A tyrosine on one of the target's strands, with aliphatic binder side chains gathered against it, is the landmark of this site. The target is a cysteine-rich CPCC domain-containing protein from Spirosomataceae, possibly just one domain of it, and the binder is a nanobody. All structures and outcomes here are computed predictions, and none has been checked by experiment.

Target sequence: MTKYTCPCCGYRTMDLGPGHYEICPVCFWEDDPIQKQNPNYDGGANKVSLRAGQQNFINFGACEEDMRVYTRPPNNEELRDVDWRQLN

Starting nanobody: QVQLQESGGGLVQAGGSLRLSCKASGITSSFYRSTWYRQAPGKERELVALIRRNGSTITVDSVKGRFTISRDNVQNTVYLEMNNLKPEDTAVYYCNAVLPPGAQNYWGQGTQVTVSS

The predicted pose of the binder on its target:
Amino acid sequence: MTKYTCPCCGYRTMDLGPGHYEICPVCFWEDDPIQKQNPNYDGGANKVSLRAGQQNFINFGACEEDMRVYTRPPNNEELRDVDWRQLN
Amino acid sequence: QVQLQESGGGLVQAGGSLRLSCKASGITSSFYRSTWYRQAPGKERELVALIRRNGSTITVDSVKGRFTISRDNVQNTVYLEMNNLKPEDTAVYYCNAVLPPGAQNYWGQGTQVTVSS
Repeated sequence: MTKYTCPCCGYRTMDLGPGHYEICPVCFWEDDPIQKQNPNYDGGANKVSLRAGQQNFINFGACEEDMRVYTRPPNNEELRDVDWRQLN
Repeated sequence: QVQLQESGGGLVQAGGSLRLSCKASGITSSFYRSTWYRQAPGKERELVALIRRNGSTITVDSVKGRFTISRDNVQNTVYLEMNNLKPEDTAVYYCNAVLPPGAQNYWGQGTQVTVSS
């Protein structure tokens, strides 16, 4: 079964296709299609924009600081997508 | 074992109302988020509404103003109140819940909603 890439952390963690508000188990990003299309928008399912969430994951391992208590490291099936890139 | 059981589906005429229930059993902590999805024949499963532990909600535009998600934490039950139903609301409705850490997902078996014109 193909896992889809989380747009926030870049790991292949998602069971549903894009845009179904699935929560990434690694960084806890909710896959809001509006925030994916508009990566500076912080008024959707997540309280931070996608761009900010990506930087937050790099800085402290979660899309939002308050979500740090909910995250976990990727497991051995949740590979980093080689084509994923942090947004500029 | 965490289990989710949907109920309240059925056949209803357009313009009618239904209330779906999703009762959780076997839980040892509260869910972070509970969600109703639906899947019409030949279509992908799509979000309808969600409610988070803190009470905040998201409802998709296609059902906004007609559908309301709510929760009873004493009974561990999440509801979807559906008003002014339309034939395009016909689908199997699935309850989903997320239990942290690691975003463990639990799914019900689904309940059929059929809206006749």

Numbering runs sequentially along each chain, with no antibody scheme applied. The landmark is target Y21, which meets binder L47, L50 and I58. Nearby, target E30 forms salt bridges with binder R33 and R52. Binder Y32 and the CDR3 loop cover a hydrophobic patch that includes target I23, F28 and Y70, while framework Y37 contacts target L16 and H20.

Each trial changes the parent, meaning the best design so far, and is compared with it. Changes always refer to binder residues.

## Trial 1: CDR2 and CDR3

I58→R/V98→Y/P100→A/A103→E scores far below the parent, and the model cannot place it on the target with confidence. In the parent, I58 rests on target Y21, V98 on I23, P100 on Y70, and A103 on I23, P25 and F28. Bulk at 98 or charge at 103 could disrupt this nonpolar packing, but the effects cannot be separated.

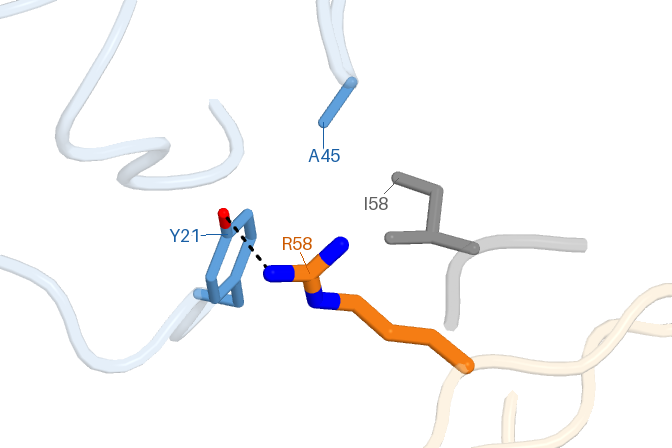
I58→R near target Y21 and A45, with the old side chain gray, the new one orange and target residues blue. Only one of the repeated predictions is pictured each time, with dashes for its possible hydrogen bonds; the text follows the consensus of the predictions, so the two can differ.

## Trial 2: positions 57 and 58

T57→I/I58→K scores level with the parent, which stays. Neither residue at CDR2 position 57 has a lasting contact with the target. K58 lies against target Y21 as I58 does, so the hydrocarbon stem of lysine seems an adequate substitute for isoleucine.

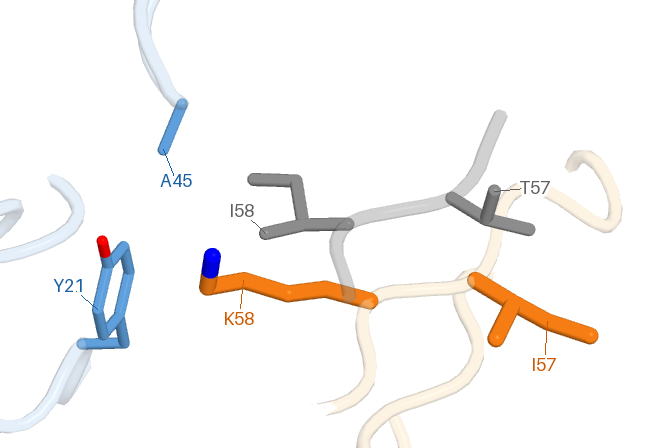
I58→K and T57→I, with target Y21 and A45.

## Trial 3: positions 100 and 103

With P100→M/A103→G, the design is less likely to bind, by the model. M100 keeps the contact with target Y70, but G103, lacking alanine's methyl group, only grazes F28 and Y70. Binder Y32 and G102 lose their contacts with Y70, and V98 leaves I23. Removing a proline and adding a glycine may loosen CDR3 in this parent.

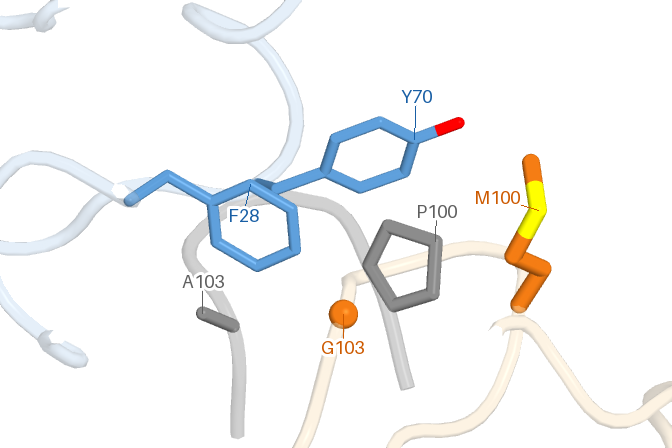
A103→G and P100→M near target F28 and Y70, with the old binder laid onto the new pose.

## Trial 4: CDR1 and CDR2

Y32→S/R33→I/L50→I/R52→Q falls far below the parent and yields no reliable complex. The changes remove the ring that covers target I23, F28, M67 and Y70, take away both positive partners of E30, and reshape a contact with Y21. Any of these could contribute.

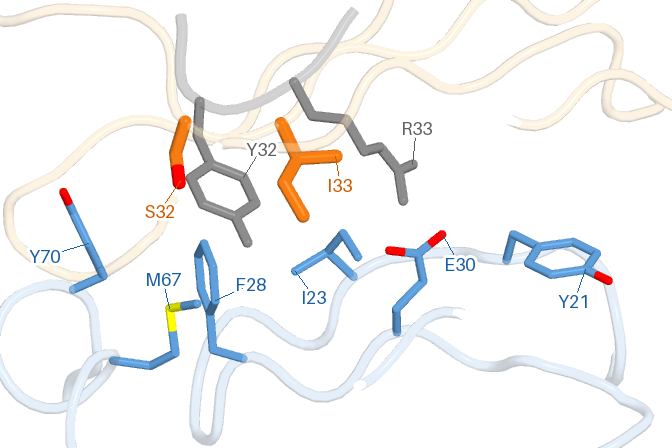
R33→I and Y32→S, with target Y21, I23, F28, E30, M67 and Y70.

## Trial 5: positions 99 and 105

L99→F/N105→Q scores below the parent. Neither original CDR3 residue holds a steady target contact, and F99 makes none either. The longer Q105 gains a hydrogen bond to the backbone of target I23, so the contacts do not explain the decline.

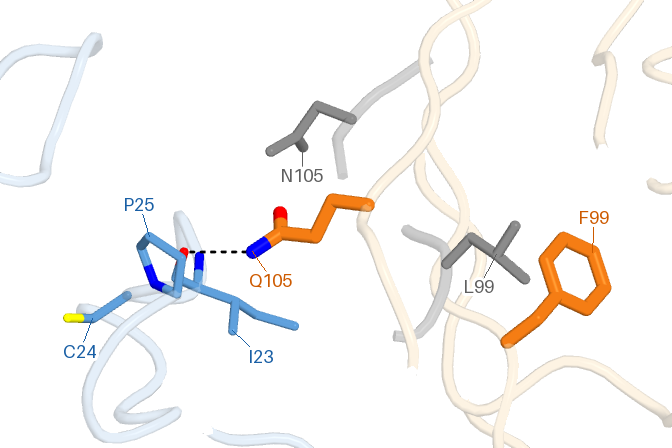
N105→Q and L99→F, with target I23, C24 and P25.

## Trial 6: across the CDRs

The model rates R33→K/L50→Y/R52→I/P101→L less likely to bind than the parent. K33 preserves arginine's contacts, and Y50 stays on target Y21 while adding a hydrogen bond to E30. However, I52 cannot form the salt bridge to E30, and L101 only skims V69 and Y70, where proline packed on Y70. Binder W107 gains target L16 as V98 loses I23. The missing salt bridge is one plausible cost.

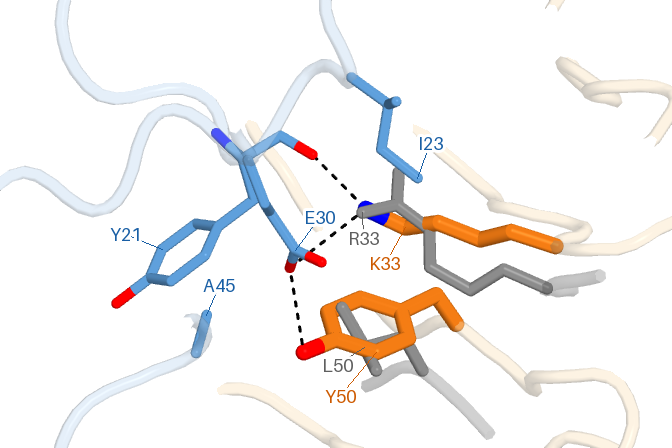
R33→K and L50→Y, with target Y21, I23, E30 and A45.

## Trial 7: charges and CDR3

R33→S/R52→K/V98→Y/P100→D scores far below the parent, with no dependable placement. K52 retains a positive charge, but S33 is short and neutral, a poor replacement opposite target E30. Meanwhile, the residue facing target I23 from position 98 grows, and the one facing Y70 from position 100 turns acidic. No single cause can be assigned.

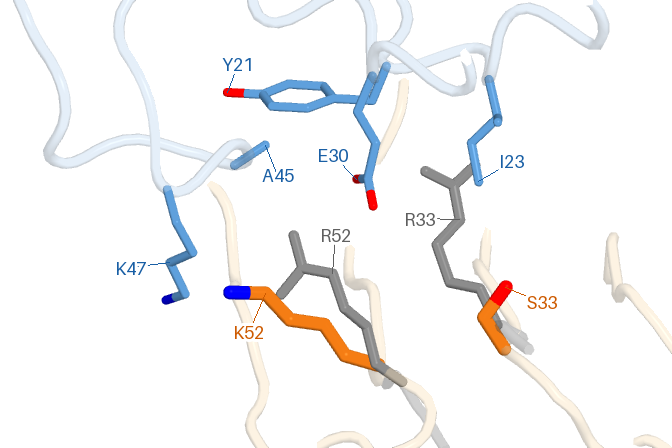
R52→K and R33→S near target Y21, I23, E30, A45 and K47, with the variant laid onto the earlier design's pose.

## Trial 8: positions 33 and 102

R33→P/G102→D is far less likely to bind, by the model, which finds no convincing arrangement. Proline can reproduce neither the salt bridge to target E30 nor the side-chain hydrogen bond to the Y21 backbone. Aspartate also adds bulk and charge where the G102 backbone bonds to that of target Y70.

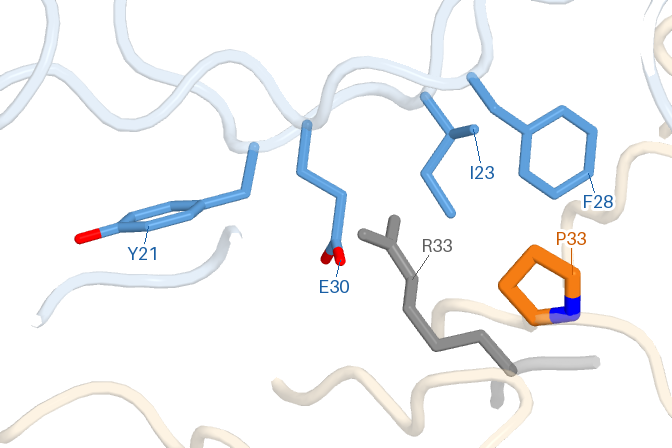
R33→P, with target Y21, I23, F28 and E30.

## Trial 9: position 102

G102→E on its own scores below the parent. The backbone hydrogen bond to target Y70 disappears, and glutamate merely brushes P25, Y70 and R72, forming no salt bridge with the arginine. Glycine's small size or backbone freedom may be what lets this version of the loop approach Y70.

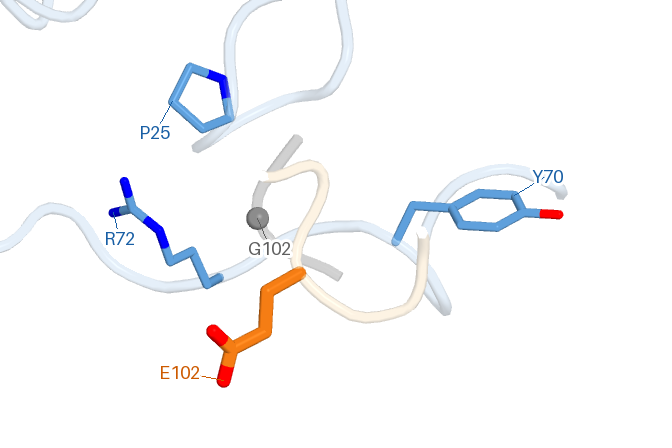
G102→E, with target P25, Y70 and R72.

## Trial 10: aromatic substitutions and position 50

For Y32→F/R33→Y/L50→M/G102→H, the score drops far below the parent's and the docking is uncertain. F32 and M50 are fairly conservative replacements at the hydrophobic patch and target Y21. Y33 removes a charge facing E30, and H102 replaces the glycine that bonds to Y70, which makes these two the likelier suspects.

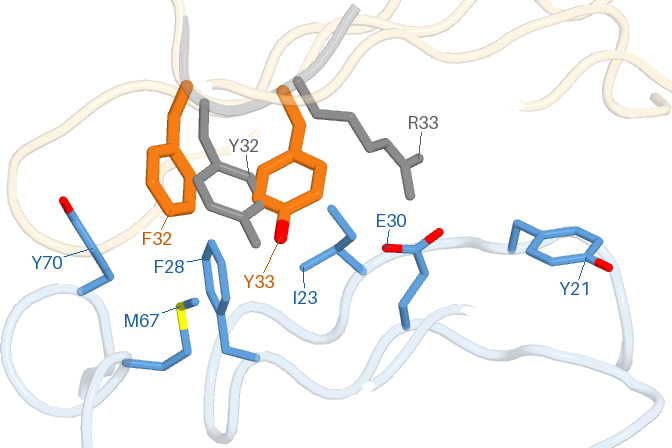
Y32→F and R33→Y, with target Y21, I23, F28, E30, M67 and Y70.

## Trial 11: position 33

R33→I alone makes the design far less likely to bind, by the model, and no trustworthy complex emerges. Arginine lays its stem on target I23, hydrogen bonds to the Y21 backbone and pairs with E30. Isoleucine could offer only the packing, so the position appears to need a long chain with a positive tip. This change could by itself account for trial 4.

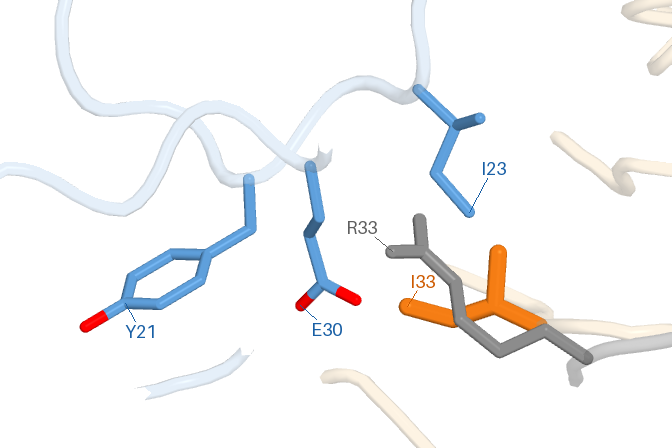
R33→I, with target Y21, I23 and E30.

## Trial 12: positions 32 and 33

Y32→H/R33→I also lands far below the parent, again without a settled pose. Histidine offers the hydrophobic patch a smaller, more polar ring. Since I33 already causes a large drop alone, the trial shows only that H32 does not rescue it.

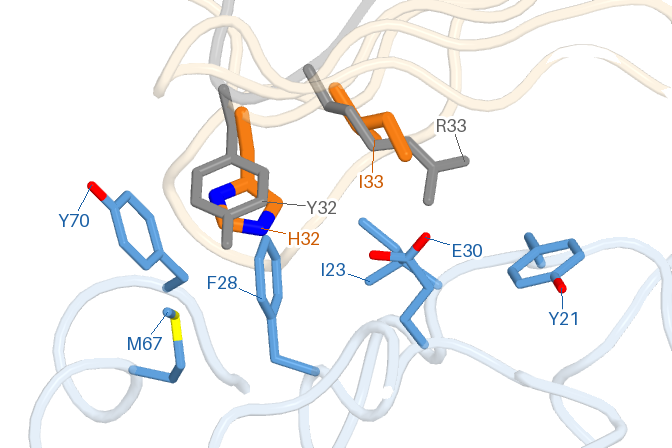
Y32→H and R33→I, with target Y21, I23, F28, E30, M67 and Y70.

## Trial 13: all three CDRs

R33→K/S34→A/I58→K/A103→G scores above the parent and replaces it. K33 keeps the contacts with target Y21 and I23 and now packs against E30 as well as pairing with it. K58 stays on Y21, and position 34 has no steady contact before or after. G103 trades alanine's packing for a backbone hydrogen bond with target Y70. New hydrogen bonds also link binder Q104 to target R72, N105 to the I23 backbone, and W107 to D15.

K33, K58 and G103 each appeared earlier in variants that brought no gain. The benefit may come from the combination or from A34, and no trial isolates it.

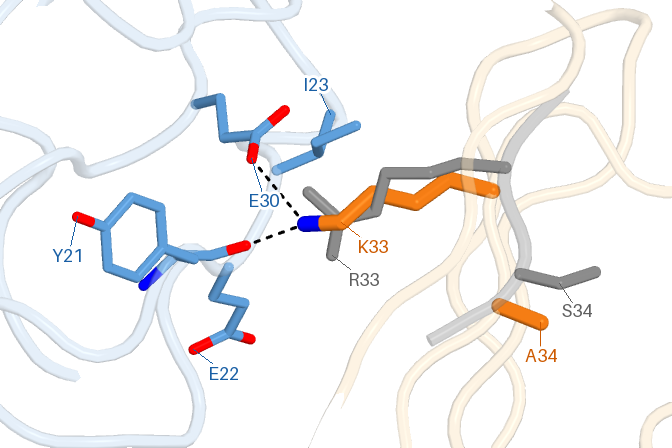
R33→K and S34→A, with target Y21, E22, I23 and E30.

## Trial 14: position 100

P100→M is more likely to bind, by the model, and becomes the parent. Methionine has only a glancing contact with target Y70, where proline packed against it, and the hydrogen bonds from binder G103, Q104 and N105 are lost. The contacts do not account for the gain. M100 and G103 scored below the starting design in trial 3, so their value seems to depend on the surrounding sequence.

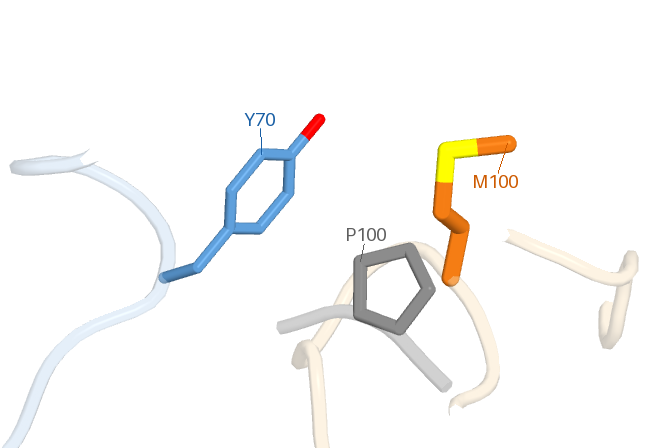
P100→M, with target Y70.

## Trial 15: positions 32 and 52

Y32→F/R52→Y scores below the parent. F32 covers target I23 and F28 just as tyrosine does. Y52 packs on E30 and hydrogen bonds to it, but the salt bridge is gone. As in trial 6, a decline accompanies loss of the charge at 52, though the missing hydroxyl at 32 could also matter.

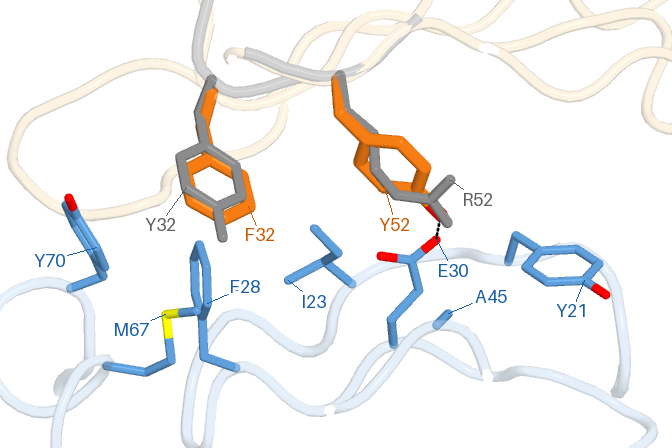
Y32→F and R52→Y, with target Y21, I23, F28, E30, A45, M67 and Y70.

## Trial 16: around the site

By the model, Y32→M/L50→Y/P101→E/G103→K is far less likely to bind. M32 leaves target I23 and F28 for Y70, and Y50 leaves Y21, only grazing E30 and A45. E101 gives up proline's light touch on Y70, and binder K33 stops packing on E30. K103 gains contacts with target V69 and R72, but these apparently cannot offset the losses at the center of the site.

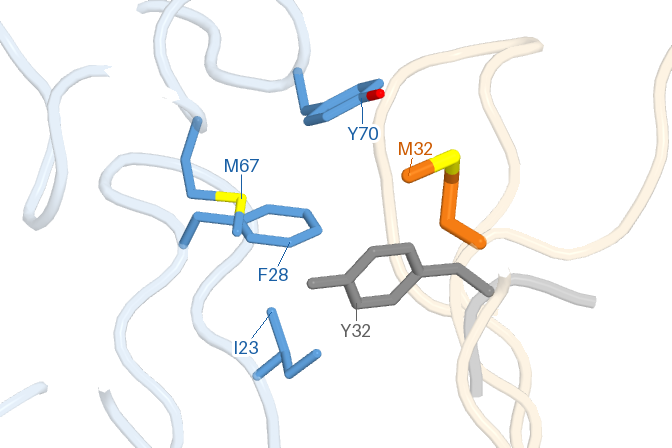
Y32→M, with target I23, F28, M67 and Y70.

## Trial 17: position 32

Y32→M by itself scores far below the parent. Methionine reaches target F28 and Y70 but loses I23. Being hydrophobic is evidently not enough, and a broad, rigid ring probably fills this patch better than a flexible chain. This change may explain much of trial 16.

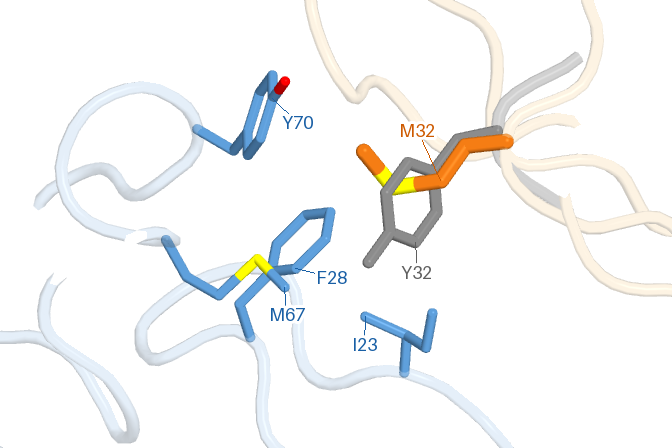
Y32→M, with target I23, F28, M67 and Y70.

## Trial 18: position 102

G102→M leaves the score about where it was, and the parent is retained. Both residues make only slight contact with target Y70. Unlike in trial 9, this parent has no backbone hydrogen bond at 102 to lose, which may explain the tolerance, although the replacement differs too.

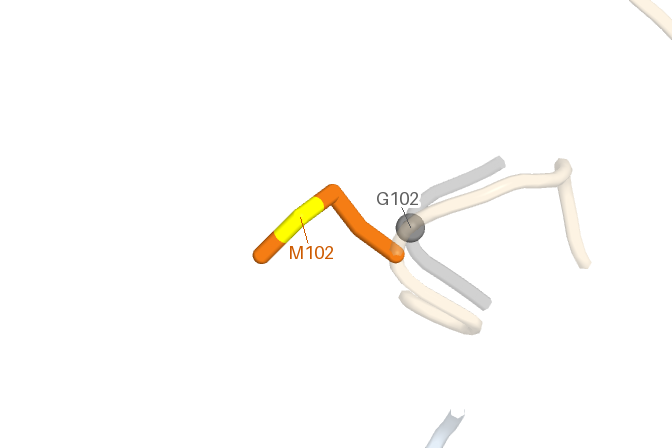
G102→M, with no target residue close enough to be drawn.

## Trial 19: positions 54 and 101

N54→D/P101→E scores above the parent and is carried forward. Neither acidic residue has a steady target contact, and proline's faint touch on target Y70 is lost. Elsewhere, the G103 backbone hydrogen bonds to the target's Y70 backbone and to R72, and N105 regains the I23 backbone. Removing the proline may let CDR3 settle differently, but the two changes are not tested apart.

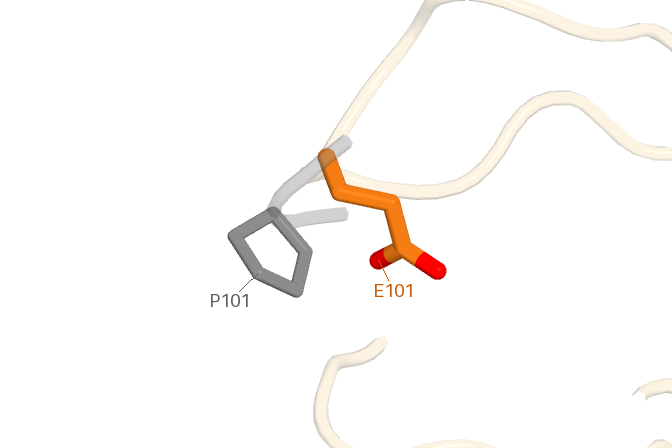
P101→E, with no target residue close enough to be drawn.

## The final design

The best design is that of trial 19, which carries R33→K/S34→A/N54→D/I58→K/P100→M/P101→E/A103→G. It scores far above the starting nanobody, and its interface is predicted with confidence.

Final nanobody: QVQLQESGGGLVQAGGSLRLSCKASGITSSFYKATWYRQAPGKERELVALIRRDGSTKTVDSVKGRFTISRDNVQNTVYLEMNNLKPEDTAVYYCNAVLMEGGQNYWGQGTQVTVSS

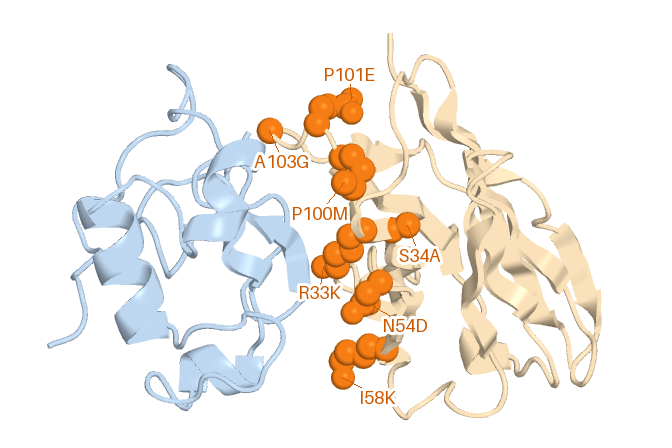
The whole final complex, with the target pale blue, the binder pale orange and side chains that differ from the start as orange spheres.

## What the target wants

The predictions most clearly favor an aromatic ring at binder position 32 and a long, positive side chain at 33. Y32 covers target I23, F28 and Y70. Arginine or lysine at 33 crosses I23, bonds to the Y21 backbone and pairs with E30. Keeping R52 as a further partner for E30 also looks favorable, though it is never changed alone.

Target Y21 is best met with hydrocarbon surface, supplied by binder L47, L50 and the stem of K58. Binder V98 packs on I23 and F28, and R53 hydrogen bonds to Y70. Framework Y37, R45 and W107 engage the target loop at D15, L16 and H20, but their importance is untested.

In CDR3, the favored design uses G103 to offer its backbone to target Y70 and R72, and N105 to reach the I23 backbone. It does without the prolines at 100 and 101, whose replacement helps in some sequences but is no general rule.

The predictions argue against neutral residues at 33, methionine at 32 and, less firmly, loss of the charge at 52 or replacement of G102 while its backbone bonds to Y70. An added hydrogen bond is not enough to expect tighter binding, so each change needs judging in the parent that will carry it.